Biochemist: The target is a transcriptional regulator from Brucella: MRDNTTKFHDILTRYKQVMAEVEQLTLTGRQIKFVRNELGESQMAFAERIGSTQVSVFRAEEKKEKLCTGLIVLTCLAAAEELGFDIPSDETLRDPVGE

The starting antibody Fv, numbered sequentially along each chain, is: VH: DVQLQESGPSLVKPSQTLSLTCSVTGDFGSRYLWSWIRKFPGNRLEYMGYVGGWGNTDYNPSLKSRISITRDTSKNQYYLDLNSVTTEDTATYYCANGLPYYWGQGTLVTVSA VL: DIVLTQSPATLSVTPGNSVSLSCRASQSVDVFLHWYQQKSHESPRLLIKFASTLESGIPSRFSGSGSGTDFTLSINSVETEDFGMYFCQQNDDLLFTFGGGTKLEIK

Predicted starting complex, target first:
């Protein structure tokens, strides 16, 4: 039987690999807001769905054109796939300079 | 292409319930958010509320005590019930999808004695 | 409540000339502002989504600009088929709201 240190490292390595794959999934803050509005959920309701806070959802959405990662992105992608709607491209949602 | 069609009575008496059906046919571009929107005489549009893909609803606060939006996904139908109507509820009623990307043809409902 | 104020209420134009329609939001809606056309006896039709993206099938004489609180719909070389009502609408937050509309009519 392997010692506890070796088993722990194997488990940790597996979880790190899963997290690295999740981190490759990105959406902009605007894309996240689009998805939440298509779901018909307030920021608070959406936060509860992902085990987060309304403030964290607000901050992610306020990133606008900047990229977000993590569970919020995974949730958006999974919801769009389940419900069968497309997420607009970053170019569709881009702010034309200053206006 | 998605087609939406409203159906229901064109005349309703005050204090009654206005009940409308939205029937959806065709290819679905977005199947998530199904809304009811009305246009008053004078061209003012009002977003009444929606039912989402998971059955979640939210309503315009001005209507919240009187409105119910429901769905039957097996029939591809979405319903509006508006209780205790008055002449102020006379409007053209539309069902709509998503953003909205698609609108129904609209049905005029007149509330009068 | 996000209030969308459209101006002018009525715009008279001779076909061939160009026009601009204004929509002003009571608070920032970022790029989550959309434009609809409604002709007499028809349902609204989406023209512009996300402030500036032309919807598929809409003529290129239509364009949109702006972000935040000030938005413009432009129609270059107005055609007779363009007369009708124009509405802006926001989906920055629930519940969504519409502007009061601009009527585009023949001069």
């Amino acid at each position: 039987m392997r010692d506890n240190t070796t088993k722990f490292h194997d488990i940790l390595t597996r979880y790190k690999q899963v997290m690295a794959e999740v981190e490759q999934l990105t959406l902009t803050g605007r894309q996240i807001k689009f998805v939440r509005n298509e779901l018909g959920e307030s920021q608070m309701a959406f936060a509860e769905r992902i085990g987060s806070t309304q403030v964290s959802v607000f901050r992610a959405e306020e990133k606008k054109e900047k990229l977000c990662t993590g569970l919020i992105v995974l949730t958006c992608l999974a919801a769009a796939e389940e419900l069968g709607f497309d997420i607009p491209s970053d170019e569709t949602l881009r702010d034309p300079v200053g206006e | 292409d998605v087609q939406l069609q409203e159906s229901g009575p064109s005349l309703v008496k005050p204090s009654q319930t206005l009940s409308l059906t939205c029937s959806v046919t065709g290819d679905f571009g977005s199947r998530y958010l199904w809304s009811w929107i009305r246009k008053f005489p004078g061209n003012r549009l009002e977003y009444m509320g929606y039912v989402g893909g998971w059955g979640n609803t939210d309503y315009n606060p001005s209507l919240k005590s009187r409105i119910s939006i429901t769905r039957d996904t097996s029939k591809n139908q979405y319903y509006l019930d508006l209780n205790s109507v008055t002449t102020e509820d006379t409007a053209t009623y539309y069902c709509a999808n998503g953003l909205p990307y698609y609108w129904g043809q609209g049905t005029l409902v007149t509330v009068s004695a | 409540d996000i209030v969308l104020t459209q101006s002018p209420a009525t715009l008279s134009v001779t076909p061939g000339n160009s026009v601009s329609l204004s929509c002003r939001a009571s608070q920032s809606v970022d790029v989550f502002l959309h434009w609809y056309q409604q002709k007499s006896h028809e349902s609204p039709r989406l023209l512009i989504k996300f402030a500036s993206t032309l919807e598929s099938g809409i003529p290129s004489r239509f364009s949109g600009s702006g972000s935040g609180t000030d938005f413009t719909l432009s129609i270059n070389s107005v055609e007779t088929e363009d007369f009708g009502m124009y509405f802006c609408q926001q989906n920055d937050d629930l519940l969504f709201t519409f502007g009061g509309g601009t009527k585009l009519e023949i001069k």

Structural biologist: All structures and binding effects here are computed, not measured.

Biochemist: What happens with heavy-chain Y32F plus light-chain D30N and F32Y?

Structural biologist: They are expected to reduce affinity sharply. Initially, heavy-chain Tyr32 lies against target Glu38 and Phe85, light-chain Asp30 forms a salt bridge with target Arg30, and light-chain Phe32 meets target Arg30, Lys33 and Phe34. Neutralizing the aspartate may hurt, but the variant has no reliable pose to show this.

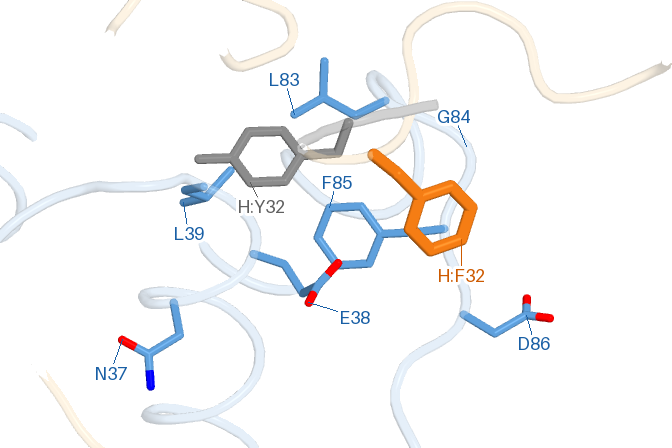
Heavy-chain Y32F overlaid on the earlier pose, with the old side chain gray, the new one orange and target residues, including Glu38 and Phe85, blue. Here and below, any dashes link polar atoms that lie close in one sampled model; the text goes by what most predictions agree on, which may be fewer bonds.

Biochemist: And heavy-chain Y32H and N56V with light-chain V31Y?

Structural biologist: Again, a large reduction in affinity is expected. Valine cannot reproduce heavy-chain Asn56's hydrogen bonds to the target backbone at Leu39 and Gly40. Tyrosine might also crowd light-chain Val31's site beside target Arg30, Leu93 and Asp95, though the new contacts are uncertain.

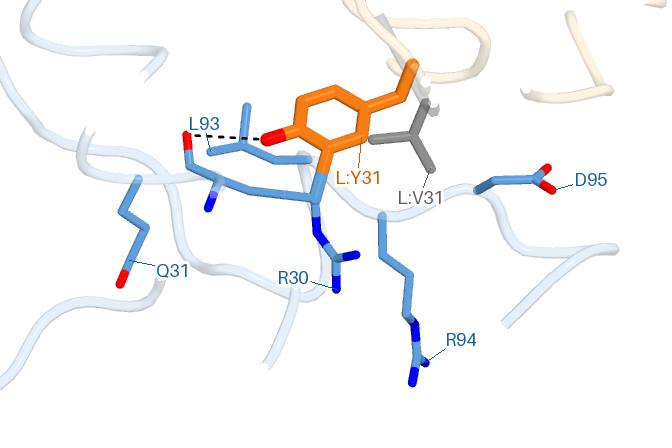
Light-chain V31Y near target Arg30, Leu93 and Asp95.

Biochemist: What about heavy-chain L99R alone?

Structural biologist: It is expected to reduce affinity greatly. This CDR-H3 leucine only grazes target Glu38. Arginine looks like a natural partner for that acid, yet no dependable pose emerges, and the contacts leave the loss unexplained.

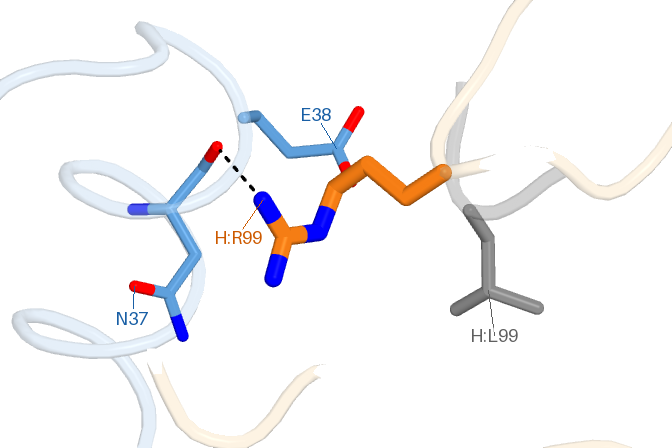
Heavy-chain L99R near target Asn37 and Glu38.

Biochemist: Suppose heavy-chain L99R comes with heavy-chain L33K and light-chain F32W?

Structural biologist: That combination is expected to enhance affinity greatly and becomes the baseline. Both heavy-chain leucines make only marginal contact, whereas Lys33 hydrogen-bonds to target Asn37's backbone, and Arg99 rests on target Phe34 and pairs with Glu38. Light-chain Trp32 keeps phenylalanine's partners, and its larger ring also reaches target Leu93. Arginine apparently depends on its companions, but no single mutation can take the credit.

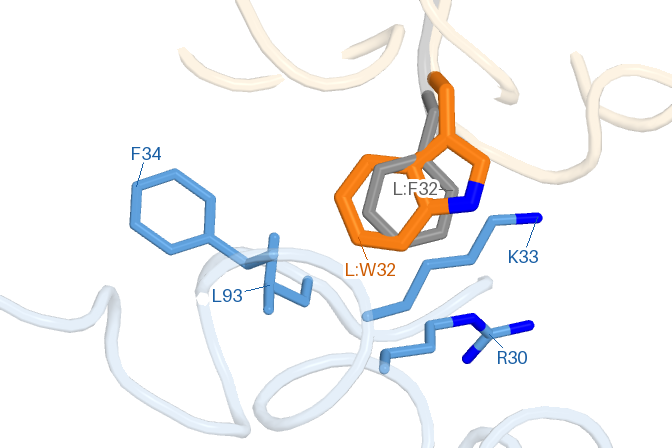
Light-chain F32W with target Arg30, Lys33, Phe34 and Leu93.

Biochemist: How does light-chain D30S fare?

Structural biologist: Expected affinity is much reduced. The aspartate sits near a like charge, target Asp95, but bridges to target Arg30. The serine variant cannot be placed reliably; my inference is that the salt bridge outweighs the repulsion.

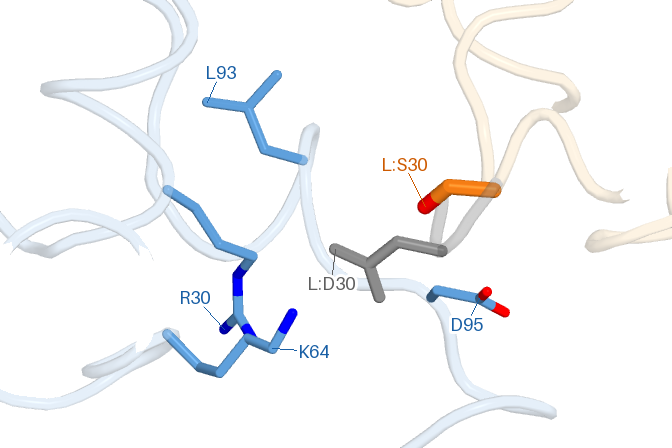
Light-chain D30S near target Arg30, Lys64 and Asp95.

Biochemist: What of heavy-chain S30F and Y32E with light-chain W32M?

Structural biologist: Together they are expected to reduce affinity steeply. In the baseline, heavy-chain Ser30 has no stable partner, while heavy-chain Tyr32 touches target Phe85. Methionine may poorly replace the broad light-chain ring spanning target Arg30, Lys33, Phe34 and Leu93, but without a trustworthy pose the cause stays open.

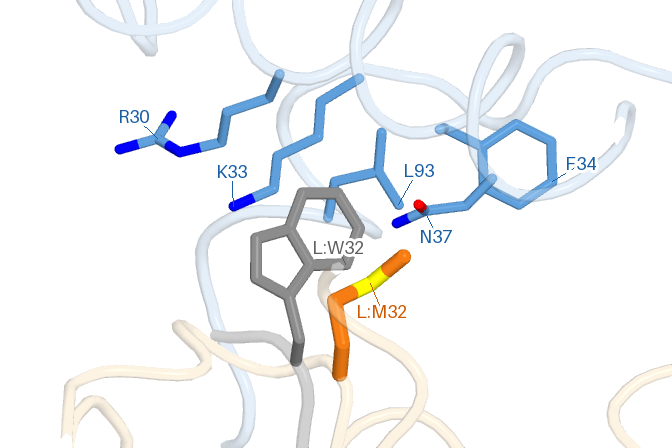
Light-chain W32M beside target Arg30, Lys33, Phe34 and Leu93.

Biochemist: And heavy-chain S30D with light-chain D30E and F50V?

Structural biologist: This variant is also expected to reduce affinity markedly, and its pose is unresolved. Light-chain Phe50 covers a largely nonpolar patch of target Phe34, Pro88, Thr92 and Leu93, which valine may be too small to fill. Lengthening the acid paired with target Arg30, or adding a heavy-chain charge, could contribute.

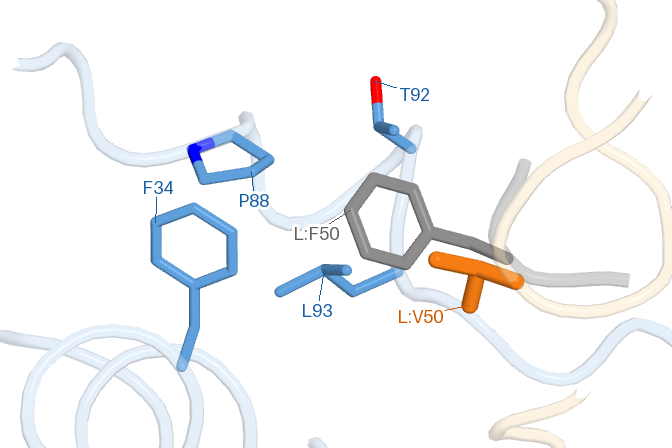
Light-chain F50V overlaid on the earlier pose, near target Phe34, Pro88, Thr92 and Leu93.

Biochemist: What does light-chain D92I do?

Structural biologist: It is expected to reduce affinity severely. The aspartate holds target Lys33 through a salt bridge and a backbone hydrogen bond. Isoleucine's placement is uncertain, but losing the complementary charge is a plausible cause.

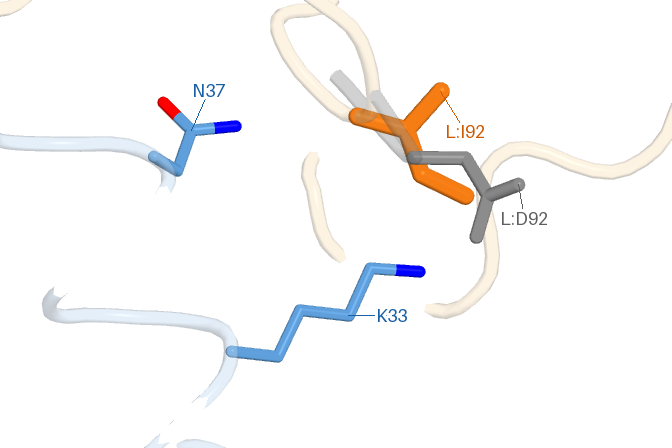
Light-chain D92I near target Lys33 and Asn37.

Biochemist: And next door, light-chain N91S?

Structural biologist: That is expected to enhance affinity, so it joins the baseline. Either residue hydrogen-bonds to target Asn37 through its own backbone. Nearby, light-chain Leu94 gains contact with target Asn37, while light-chain Asp93 loses a salt bridge to target Arg36. The smaller serine may let the loop settle differently, though the contacts offer no clear explanation.

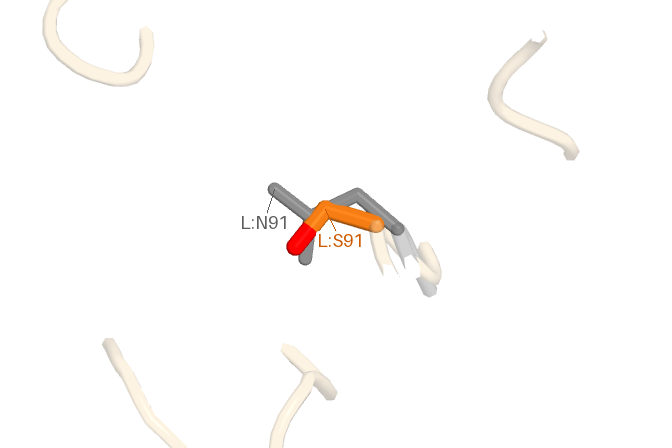
Light-chain N91S, with no target residue close enough to be drawn.

Biochemist: What follows from heavy-chain Y32G with light-chain S52H and L94N?

Structural biologist: Enhanced affinity is expected, and all three carry forward. Light-chain His52 retains serine's contact with target Pro96 and adds a hydrogen bond to target Arg94's backbone. Light-chain Asn94 stays against target Gly40 but replaces leucine's other packing with hydrogen bonds to target Asn37 and the Glu41 backbone. These polar gains may outweigh the heavy-chain tyrosine's lost contact with target Phe85.

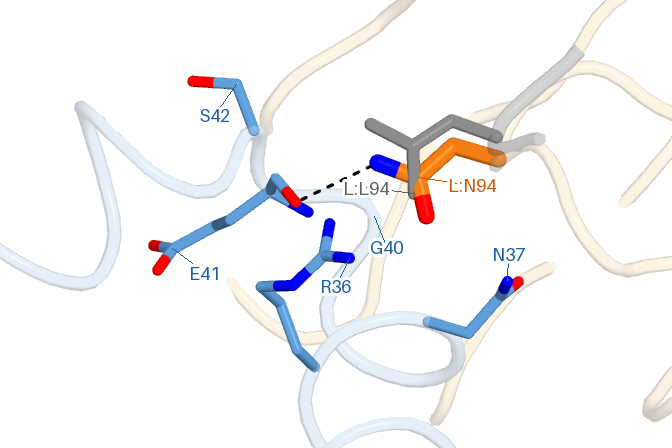
Light-chain L94N with target Asn37, Gly40 and Glu41.

Biochemist: How about heavy-chain S30K?

Structural biologist: Affinity is expected to stay about the same, so serine remains. Serine skims target Glu38 and Leu83 through Phe85; lysine merely brushes target Glu82 and Leu83, forming no salt bridge. Neither seems to contribute much.

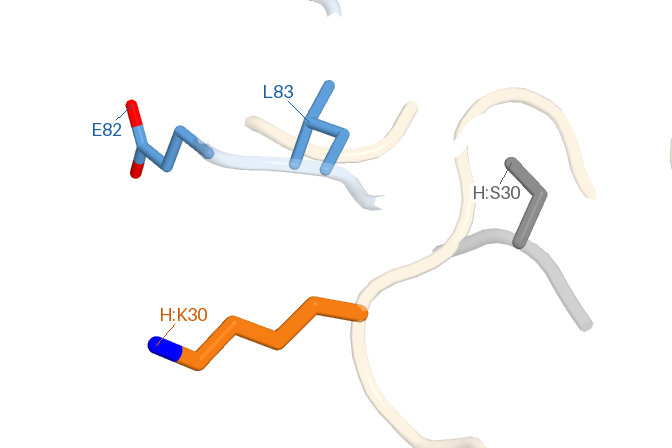
Heavy-chain S30K near target Glu82 and Leu83, with the old binder overlaid on the new pose.

Biochemist: What about light-chain D30E, H52V and D92Y?

Structural biologist: They are expected to reduce affinity. The longer acid switches its salt bridge from target Arg30 to Lys64, and valine gives up histidine's hold on target Arg94 and Pro96. Tyrosine keeps the backbone hydrogen bond to target Lys33 but trades charge pairing for packing. New contacts nearby apparently do not compensate.

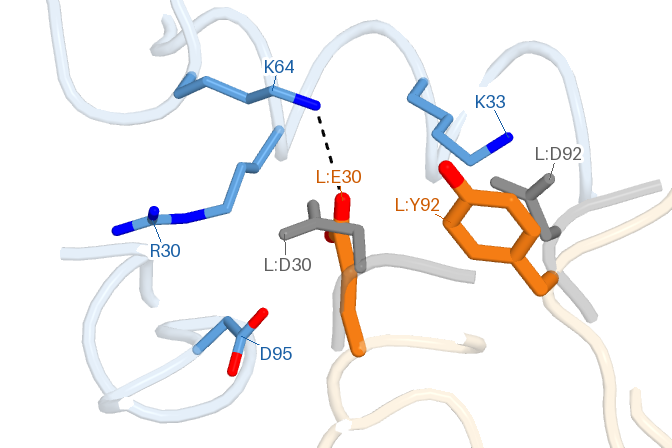
Light-chain D30E and D92Y with target Arg30, Lys33, Lys64 and Asp95.

Biochemist: And heavy-chain W54K with light-chain W32E and T53I?

Structural biologist: The expected reduction in affinity is large. Heavy-chain Trp54 nestles against target Leu39, Arg49, Ala79 and Leu83 and hydrogen-bonds to Glu82; lysine loses all that and brings positive charge near target Arg49. Light-chain Glu32 keeps none of tryptophan's steady contacts, and light-chain Ile53 touches target Thr92 without threonine's hydrogen bond. Removing both large rings probably matters most.

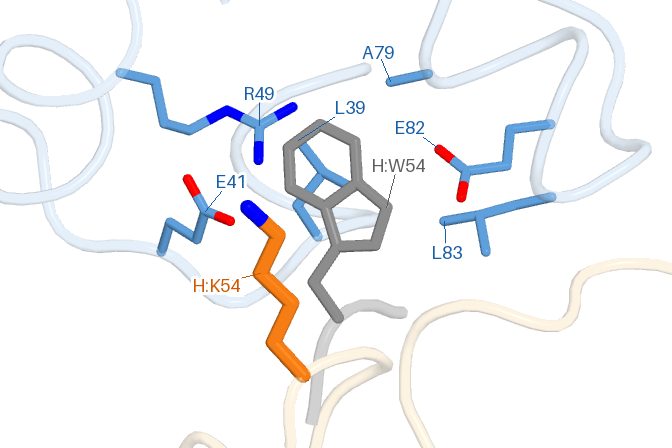
Heavy-chain W54K among target Leu39, Arg49, Ala79, Glu82 and Leu83.

Biochemist: What is the effect of light-chain N94F?

Structural biologist: It is expected to reduce affinity. Phenylalanine lies along target Asn37 and Gly40 through Ser42 but cannot make asparagine's hydrogen bonds, and heavy-chain Arg31 loses its grip on target Leu83. This target segment seems to suit a polar partner better than added bulk.

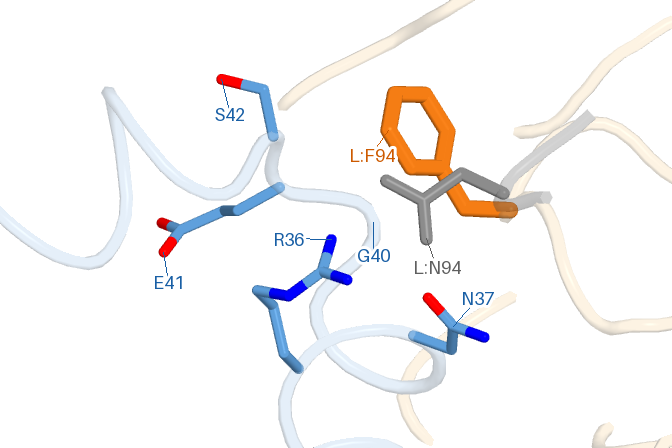
Light-chain N94F beside target Asn37, Gly40, Glu41 and Ser42.

Biochemist: And heavy-chain S30N with light-chain V31A and W32Y?

Structural biologist: Strongly reduced affinity is expected. Heavy-chain Asn30 gains a hydrogen bond to target Glu38. However, light-chain Tyr32, though bonding to target Arg30's backbone, lacks tryptophan's contacts with target Phe34 and Leu93. Target Arg30 also loses the valine's packing and its salt bridge with light-chain Asp30. Those losses probably dominate.

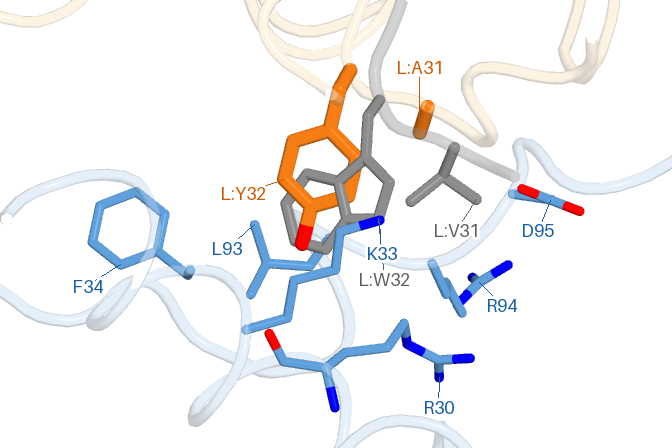
Light-chain W32Y and V31A with target Arg30, Lys33, Phe34, Leu93 and Asp95.

Biochemist: What does heavy-chain K33R change?

Structural biologist: Expected affinity is essentially unchanged, and lysine stays. Both residues hydrogen-bond to the target backbone at Asn37 and Glu38, the latter through their own backbone, suggesting that either long, basic side chain serves.

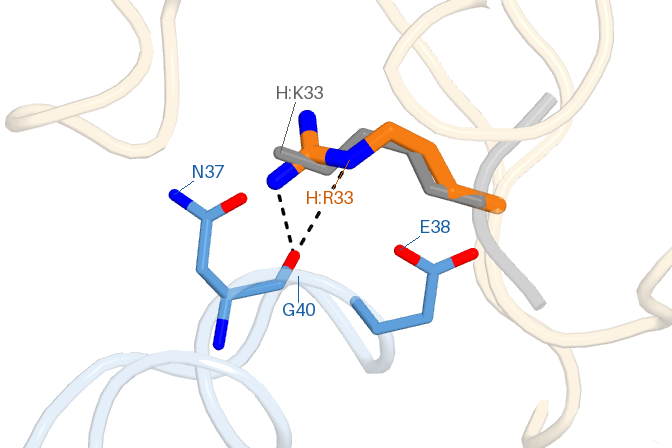
Heavy-chain K33R near target Asn37, Glu38 and Gly40.

Biochemist: Which design comes out best overall?

Structural biologist: The one carrying heavy-chain Y32G, L33K and L99R with light-chain F32W, S52H, N91S and L94N. Together these are expected to enhance affinity greatly over the start, and the interface is modelled with confidence.

Its sequence is: VH: DVQLQESGPSLVKPSQTLSLTCSVTGDFGSRGKWSWIRKFPGNRLEYMGYVGGWGNTDYNPSLKSRISITRDTSKNQYYLDLNSVTTEDTATYYCANGRPYYWGQGTLVTVSA VL: DIVLTQSPATLSVTPGNSVSLSCRASQSVDVWLHWYQQKSHESPRLLIKFAHTLESGIPSRFSGSGSGTDFTLSINSVETEDFGMYFCQQSDDNLFTFGGGTKLEIK

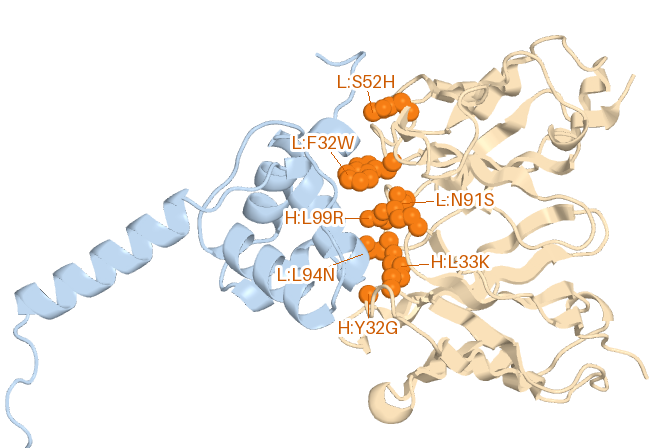
The whole final complex, with the target pale blue, the binder pale orange and side chains that differ from the start as orange spheres.

Biochemist: So what does this target want from a binder?

Structural biologist: The predictions favor large aromatics on two patches: light-chain Trp32 and Phe50 around target Phe34 and Leu93, and heavy-chain Trp54 against target Leu39 and Leu83. That evidence comes from combined mutations. Single mutations support keeping light-chain Asp30 and Asp92 opposite target Arg30 and Lys33.

Along target Asn37 through Glu41, they favor hydrogen-bonding partners: light-chain Asn94, heavy-chain Tyr50 and Asn56, and lysine or arginine at heavy-chain 33. Serine suits light-chain 91, and light-chain His52 offers a further bond to the target backbone. Heavy-chain Arg99 is favored only alongside heavy-chain Lys33 and light-chain Trp32.

For predicted affinity, avoid shrinking or charging the three aromatic anchors, neutralizing either aspartate, or trading the hydrogen bonds at light-chain 94 for hydrophobic bulk.